The target is a type II toxin-antitoxin system mRNA interferase toxin of the RelE/StbE family, from the Terrabacteria group.

Target sequence: MVYKLKYEKKAIKQIQKLDNSVKIMLKKWIEKNLLNTENPRIHGKALVGDKSGFWRYRIGNYRLITEIRDDELLIIAISFEHRSSVYKK

Starting minibinder: MSLEEEVEKLLDEIDDFEDKLPKYLKYMYKKAREEMYAAKTVKEKEAVIKKLEKELKKNPKYAKQIKKIIELYKVYLEHFKEKEAKKAKQ

A model of the two together, with the target as the first chain:
């Protein structure tokens, strides 16, 4: 059984702002690892607490956050951000 | 710091070294992730952590890195225990 990939509006906007080289890297990574996958979690790491059901993927210096809905066989891309912009305090 | 924030901080720290690990430790970490997610009981999750602790003893060269990974899974275990305790009260 394979998962389908959808993007939230926030993630689309974040991706559209990126340099073309980063968009190509993300596209290639997603095509290899998430498109029509049977194993959406294999390259990801689970989040917990209020972010239970969300997964974090390492793509170069960027982080992709997804929500995985097993009952719908759906991966929802929530955000795509540079590592330093996510947790700089 | 919440367990949510602690997991995210630990994942960032592991990002700094994960690609530099030898293949067998990368594979061990991949298997531990899969097993930890599949585990349905405290005992099963503890068994994953025990496997990592055995690997730590075998690998003094990478002890710092393996300890950080163990720390992550102890936080995941703590989170799981809190969820199970809430269910037991209902």
């Amino acid at each position: 059984m394979v998962y389908k990939l959808k993007y939230e509006k926030k993630a689309i906007k974040q991706i559209q702002k990126l340099d073309n080289s980063v968009k190509i890297m993300l596209k290639k990574w997603i095509e290899k690892n998430l498109l029509n996958t049977e194993n959406p979690r294999i390259h990801g790491k689970a989040l917990v607490g209020d972010k239970s059901g969300f997964w974090r993927y390492r793509i170069g210096n960027y982080r992709l956050i997804t929500e995985i809905r097993d009952d719908e066989l759906l991966i929802i891309a929530i955000s795509f951000e540079h590592r330093s912009s996510v947790y700089k305090k | 710091m919440s367990l949510e924030e602690e997991v995210e901080k630990l994942l960032d720290e592991i990002d700094d070294f994960e690609d530099k690990l030898p293949k067998y430790l990368k594979y061990m970490y991949k298997k531990a992730r899969e097993e930890m997610y599949a585990a349905k009981t405290v005992k099963e999750k503890e068994a994953v952590i025990k496997k990592l602790e055995k690997e730590l003893k075998k690998n003094p060269k990478y002890a710092k890195q393996i300890k950080k990974i163990i720390e992550l899974y102890k936080v995941y275990l703590e989170h799981f225990k809190e969820k199970e305790a809430k269910k037991a009260k209902q």

Every structure and binding outcome here is a prediction from a modelled interface, not a measurement.

The first step, E6R, left predicted binding about the same. Neither glutamate nor arginine at this position on the binder's helix 1 made a steady contact with the target, which probably explains why reversing the charge mattered so little. The starting design remained the parent sequence.

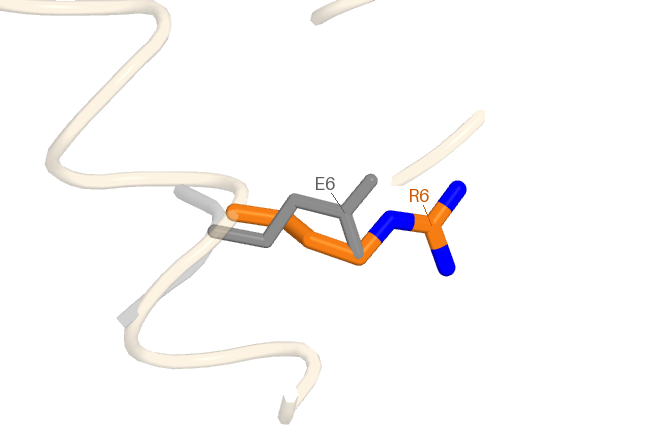
E6R, with the old side chain gray and the new one orange; target residues, blue in other close-ups, are too distant to appear. The close-ups each come from a single predicted structure, whose polar contacts are dashed; the description keeps to bonds found in a majority of the models.

With D19W, the modelled interaction got much weaker. The binder's Asp19, further along helix 1, had formed a salt bridge with the target's Arg58, and the variant could not be placed with confidence. A bulky, neutral ring was apparently a poor substitute for that carboxylate.

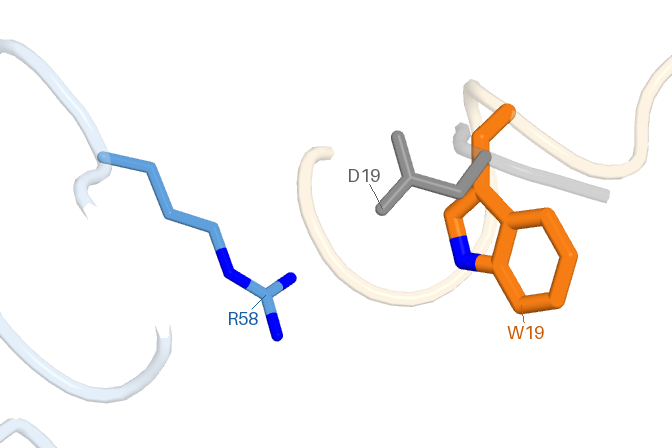
D19W beside the target's Arg58.

D15N/Y29R/Y37K/H79L underperformed badly in silico. The binder's Asp15 had formed salt bridges with the target's Lys45, Arg56, Arg58 and Arg63, while binder Tyr29, Tyr37 and His79 lay against target Lys45, Trp55 and Val48, respectively. No reliable pose remained. Removing an acid and adding positive charges probably suited this basic surface poorly, though the step could not separate the edits.

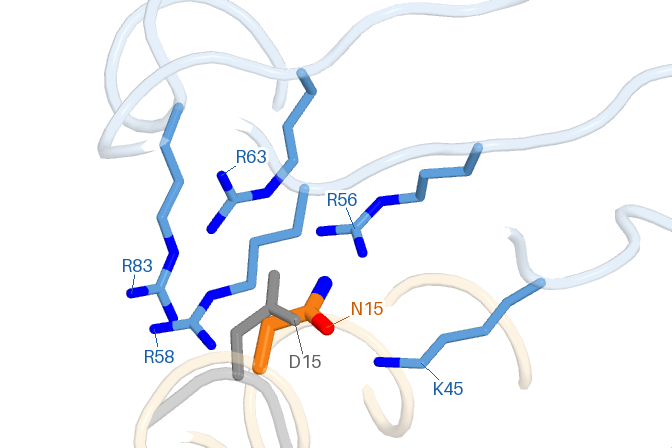
D15N laid onto the parent's pose, among target Lys45, Arg56, Arg58, Arg63 and Arg83.

Next, D15W/D16E/K30Y/Y37D was predicted to impair binding severely. Besides replacing the binder's Asp15, it altered Asp16, which had paired with target Arg83, and Lys30, which had rested on target Ile42. It also removed Tyr37, a hydrogen-bond partner of target Arg41. The resulting complex was too uncertain to show what the new side chains did.

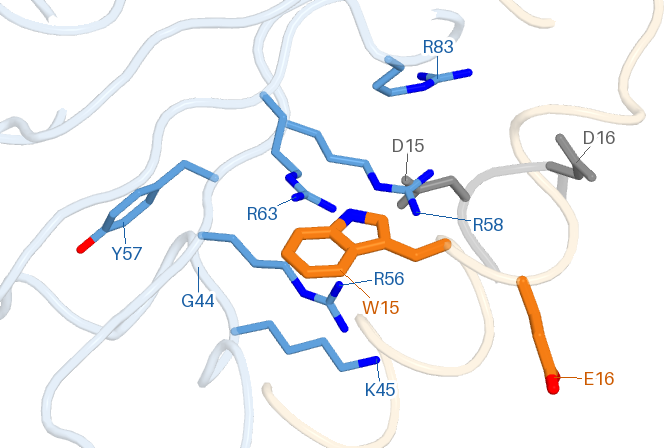
D15W and D16E, with target residues including Lys45, Arg56, Arg58, Arg63 and Arg83.

D15N alone was expected to reduce affinity sharply. Asparagine is nearly the size of aspartate and can still form hydrogen bonds, yet the binder lost its well-defined pose. The likely inference is that the target's cluster of lysine and arginines needed the negative charge itself at this point on helix 1.

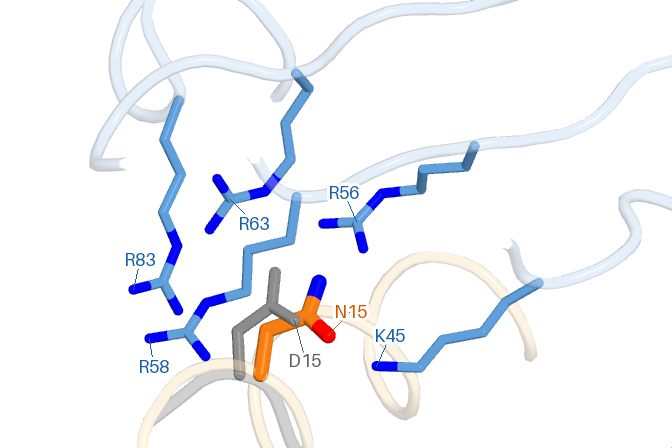
D15N alone, overlaid on the parent's pose with target Lys45, Arg56, Arg58, Arg63 and Arg83.

For L11E, predicted binding was far weaker. The binder's Leu11, a helical turn from Asp15, had nestled against the target's Lys45 and Arg56, and the glutamate variant found no convincing placement. An acid might seem a natural partner for those residues, but their long side chains also offer nonpolar surface, which leucine probably covered better.

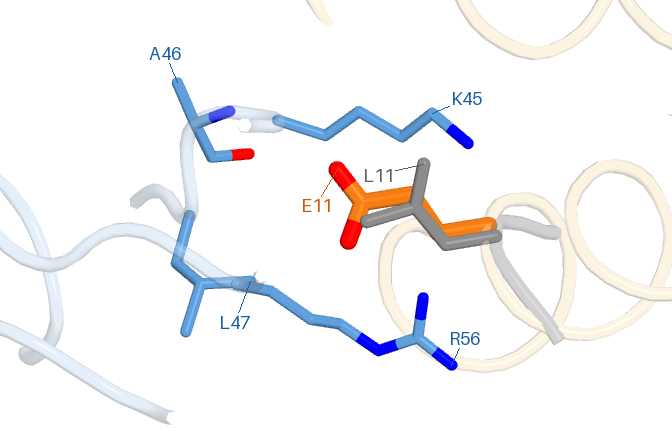
L11E laid onto the parent's pose, near target Lys45, Ala46, Leu47 and Arg56.

H79I, on helix 4, was predicted to improve binding and became the parent sequence. Like histidine, isoleucine lay against the target's Val48, but the pose shifted. Binder Val7 reached target Leu47, and binder Tyr37 settled against target Ala46 and hydrogen-bonded to its backbone. Binder Glu4 lost its salt bridge to target Lys51 but also escaped the like charge of target Asp50. The gain may have come from this reseating along the target's loop.

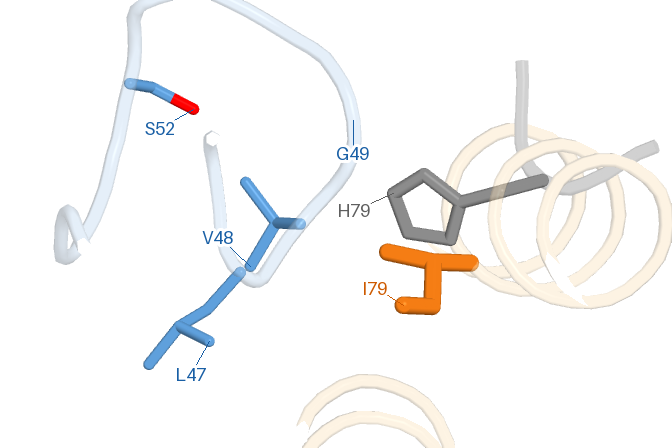
H79I beside target Leu47, Val48, Gly49 and Ser52.

V7W underperformed this new parent in silico. In place of valine's contact with target Leu47, the helix 1 tryptophan touched target Val48 and hydrogen-bonded to the backbone of Ala46. Elsewhere, binder Glu8 gained a salt bridge to target Lys51, but binder Asp15 traded target Arg58 for Lys45, and binder Tyr37 left target Gly49 and Asp50. The large ring may have disturbed more than it added.

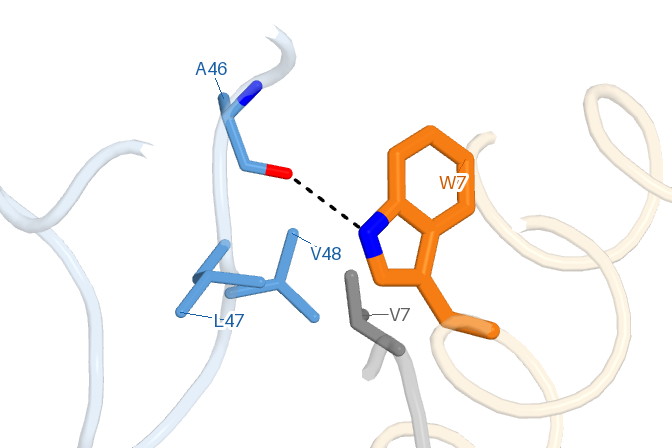
V7W against target Ala46, Leu47 and Val48.

E6R/Y24N/L56A/I79D was expected to enhance affinity, and all four edits were carried forward. Of these positions, only 79 steadily touched the target, with aspartate lying against Val48 as isoleucine had, so a hydrophobic residue was evidently not required there. The pose shifted again, bringing binder Val7 onto target Val48 and binder Glu8 against target Lys51, while binder Tyr37 lost its hold on target Ala46. These contacts did not clearly explain the gain, and no single edit could take the credit.

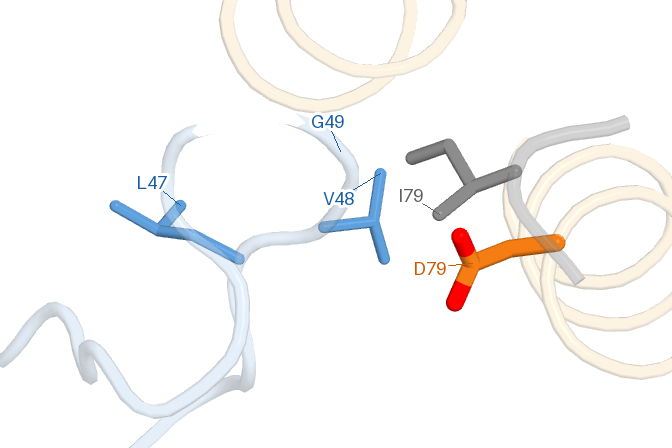
I79D next to target Leu47, Val48 and Gly49.

After E4K, the modelled interaction got much weaker. The binder's Glu4, near the start of helix 1, had sat against the target's Gly49 and Asp50, so lysine might have relieved a repulsion. Instead it lay against target Val48, and binder Glu8 lost its salt bridge to target Lys51. Glutamate may have helped keep this end of the helix aligned with that lysine.

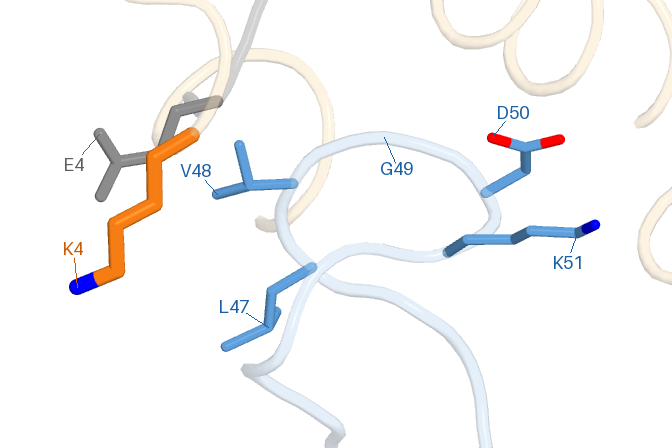
E4K along the target loop from Leu47 to Lys51.

L3V/D16Q/E18S/D19W was predicted to impair binding greatly. The binder's Leu3 had only grazed target Val48, but its Asp16, Glu18 and Asp19 had made salt bridges with the target's Arg83, Lys45 and Arg58. The variant adopted a different pose, with Gln16 on target Leu47 and Val48, and Trp19 on target Leu47, Phe54 and Ile65. This new hydrophobic contact apparently could not replace the charge pairing.

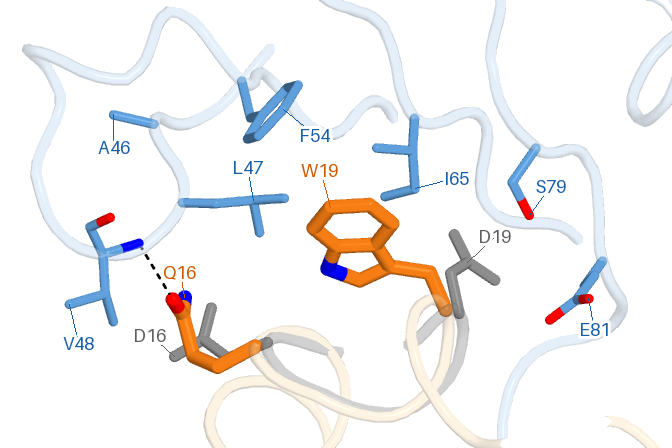
D19W and D16Q, with the old binder laid onto the new pose near target Leu47, Val48, Phe54 and Ile65.

Predicted binding was far weaker for E4G/E8H/D15K/R33D. The edits removed the binder's Glu8 from its pairing with target Lys51 and put a lysine where Asp15 had engaged target Arg56, Arg58 and Arg63. No dependable pose emerged. Given the result of D15N, the charge reversal at 15 was a plausible cause, although it was not isolated.

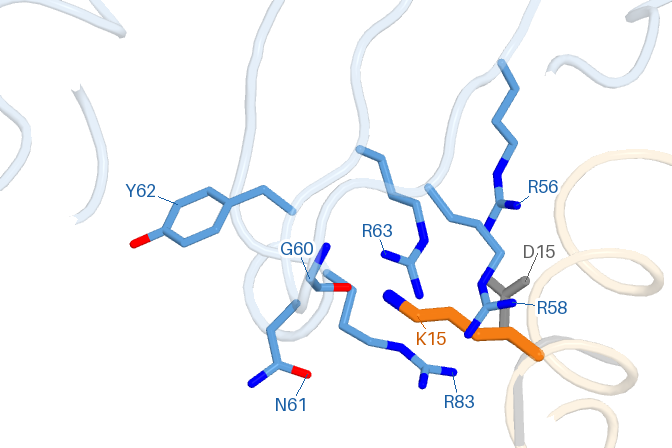
D15K overlaid on the parent's pose, with target residues including Arg56, Arg58, Arg63 and Arg83.

R33S, on helix 2, outperformed the parent sequence in silico and replaced it. The binder's Arg33 had pressed against the target's Lys45, placing like charges together. Serine kept the contact without the charge, so relief of repulsion was the likely benefit. Binder Tyr37 regained target Ala46 and binder Glu18 settled against target Arg58, although salt bridges from binder Asp12 to target Arg56 and from Glu18 to target Lys45 were lost.

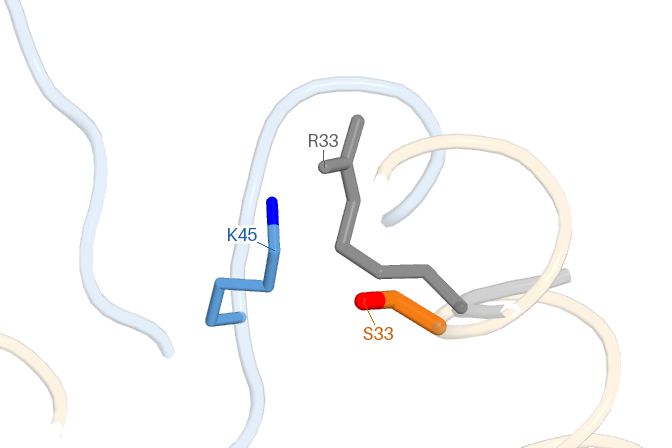
R33S beside the target's Lys45.

E4M was expected to reduce affinity substantially. In this parent, the binder's Glu4 formed a salt bridge with target Lys51. Methionine went instead to target Leu47 and Val48, the pose shifted, and binder Glu8 again lost its bridge to Lys51. The echo of E4K suggested that the acid at position 4 was worth keeping despite the nearby target Asp50.

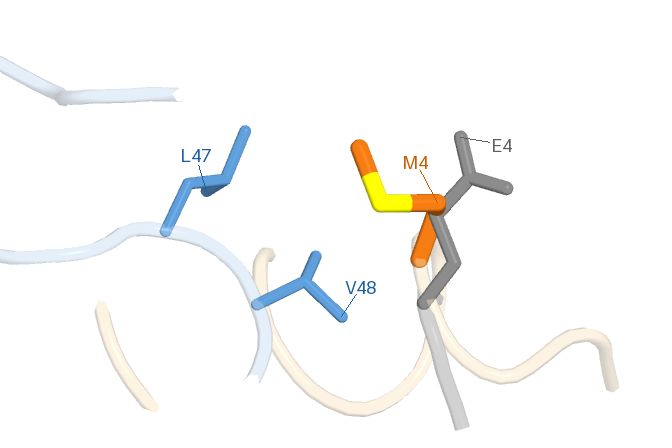
E4M, with the old binder laid onto the new pose beside target Leu47 and Val48.

E4H/E8D/L11E/D15E underperformed by a wide margin in silico. It changed the binder's Glu4 and Glu8, the partners of target Lys51, and lengthened the acid facing the target's arginines, leaving the binding mode unresolved. Because L11E had been so damaging alone, the step could not show whether glutamate was tolerable at 15.

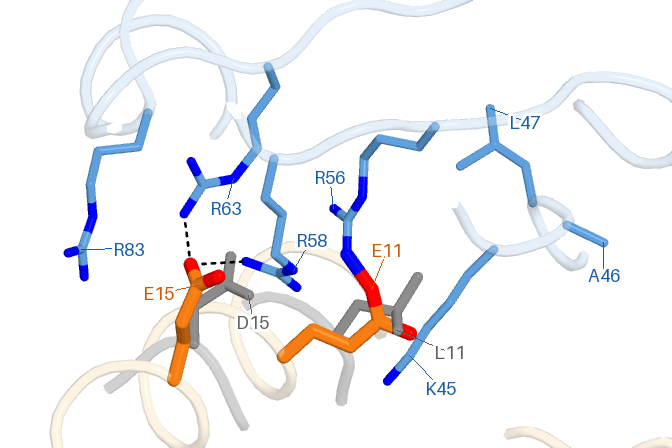
D15E and L11E, with target residues including Lys45, Arg56, Arg58, Arg63 and Arg83.

With D12I/E18K/Y37K/Y76R, the modelled interaction got far weaker. The binder's Asp12 and Glu18 had paired with target Arg83 and Arg58, respectively. Its Tyr37 had lain against target Arg41, Ala46 and Trp55, and its Tyr76 had covered target Val48 while hydrogen-bonding to the Ala46 backbone. The variant had no trustworthy placement, plausibly because it both gave up these side chains and brought positive charge to a basic surface.

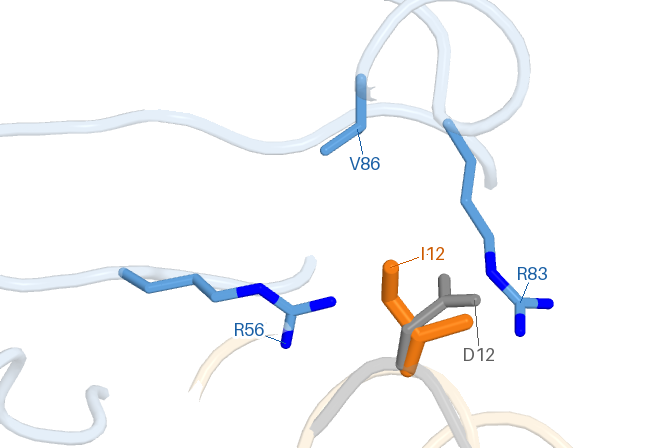
D12I laid onto the parent's pose, near target Arg56, Arg83 and Val86.

L21N/Q65H/F80K/K83E was predicted to impair binding heavily. Among these binder residues, only Lys83 on helix 4 had made a steady contact, a hydrogen bond to target Ser52, which glutamate did not keep. The pose shifted, forming some new salt bridges but separating binder Val7 from target Val48 and breaking the bridge from binder Glu8 to target Lys51. Losing the hydrophobic Leu21 and Phe80 might also have unsettled the binder's own fold, though the contacts could not establish that.

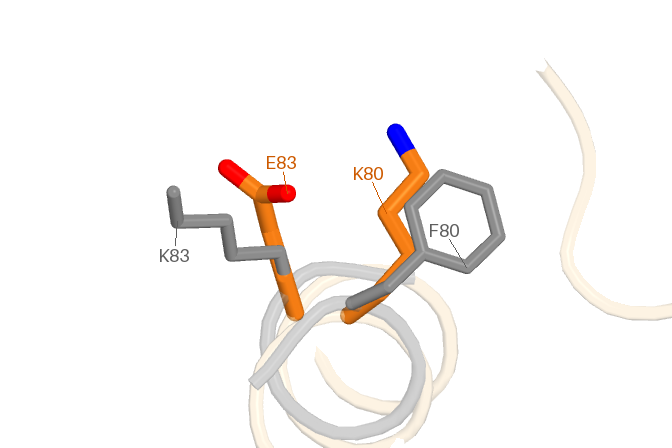
K83E and F80K, with no target residue near enough to be drawn.

The best design overall was the one produced by R33S, differing from the start by E6R/Y24N/R33S/L56A/H79D. Its predicted binding was far stronger than that of the starting design, and its interface was modelled with confidence.

Final sequence: MSLEERVEKLLDEIDDFEDKLPKNLKYMYKKASEEMYAAKTVKEKEAVIKKLEKEAKKNPKYAKQIKKIIELYKVYLEDFKEKEAKKAKQ

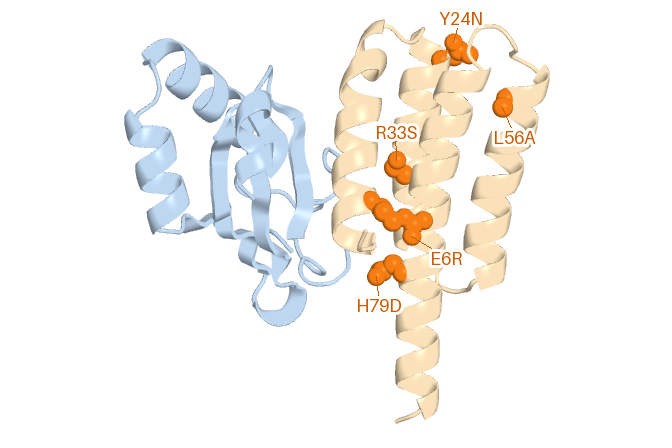
The whole final complex, with the target pale blue, the binder pale orange and side chains that differ from the start as orange spheres.

The predictions favored a binder that presents an acidic helix to this basic target. The clearest needs were Asp15, facing target Arg56, Arg58, Arg63 and Arg83; Asp19, paired with target Arg58; and Glu4, near target Lys51. The binder's Glu8, Asp12, Asp16 and Glu18 extended that network, though they were only edited in combination. Among the acids, moderately sized hydrophobic residues were preferred, with Leu11 against target Lys45 and Arg56, and Val7 against target Val48.

On the other helices, the predictions favored a small, neutral residue over arginine at binder position 33, opposite target Lys45. The best design also kept Tyr37 and Tyr76 for packing and hydrogen bonds and Lys83 beside target Ser52, none of them tested alone, while position 79 accommodated either isoleucine or aspartate. The changes to avoid were neutralizing or reversing the interface acids, even for new hydrophobic contacts, putting an acid at 11 or a bulky ring at 7, and placing positive charge against the target's lysines and arginines.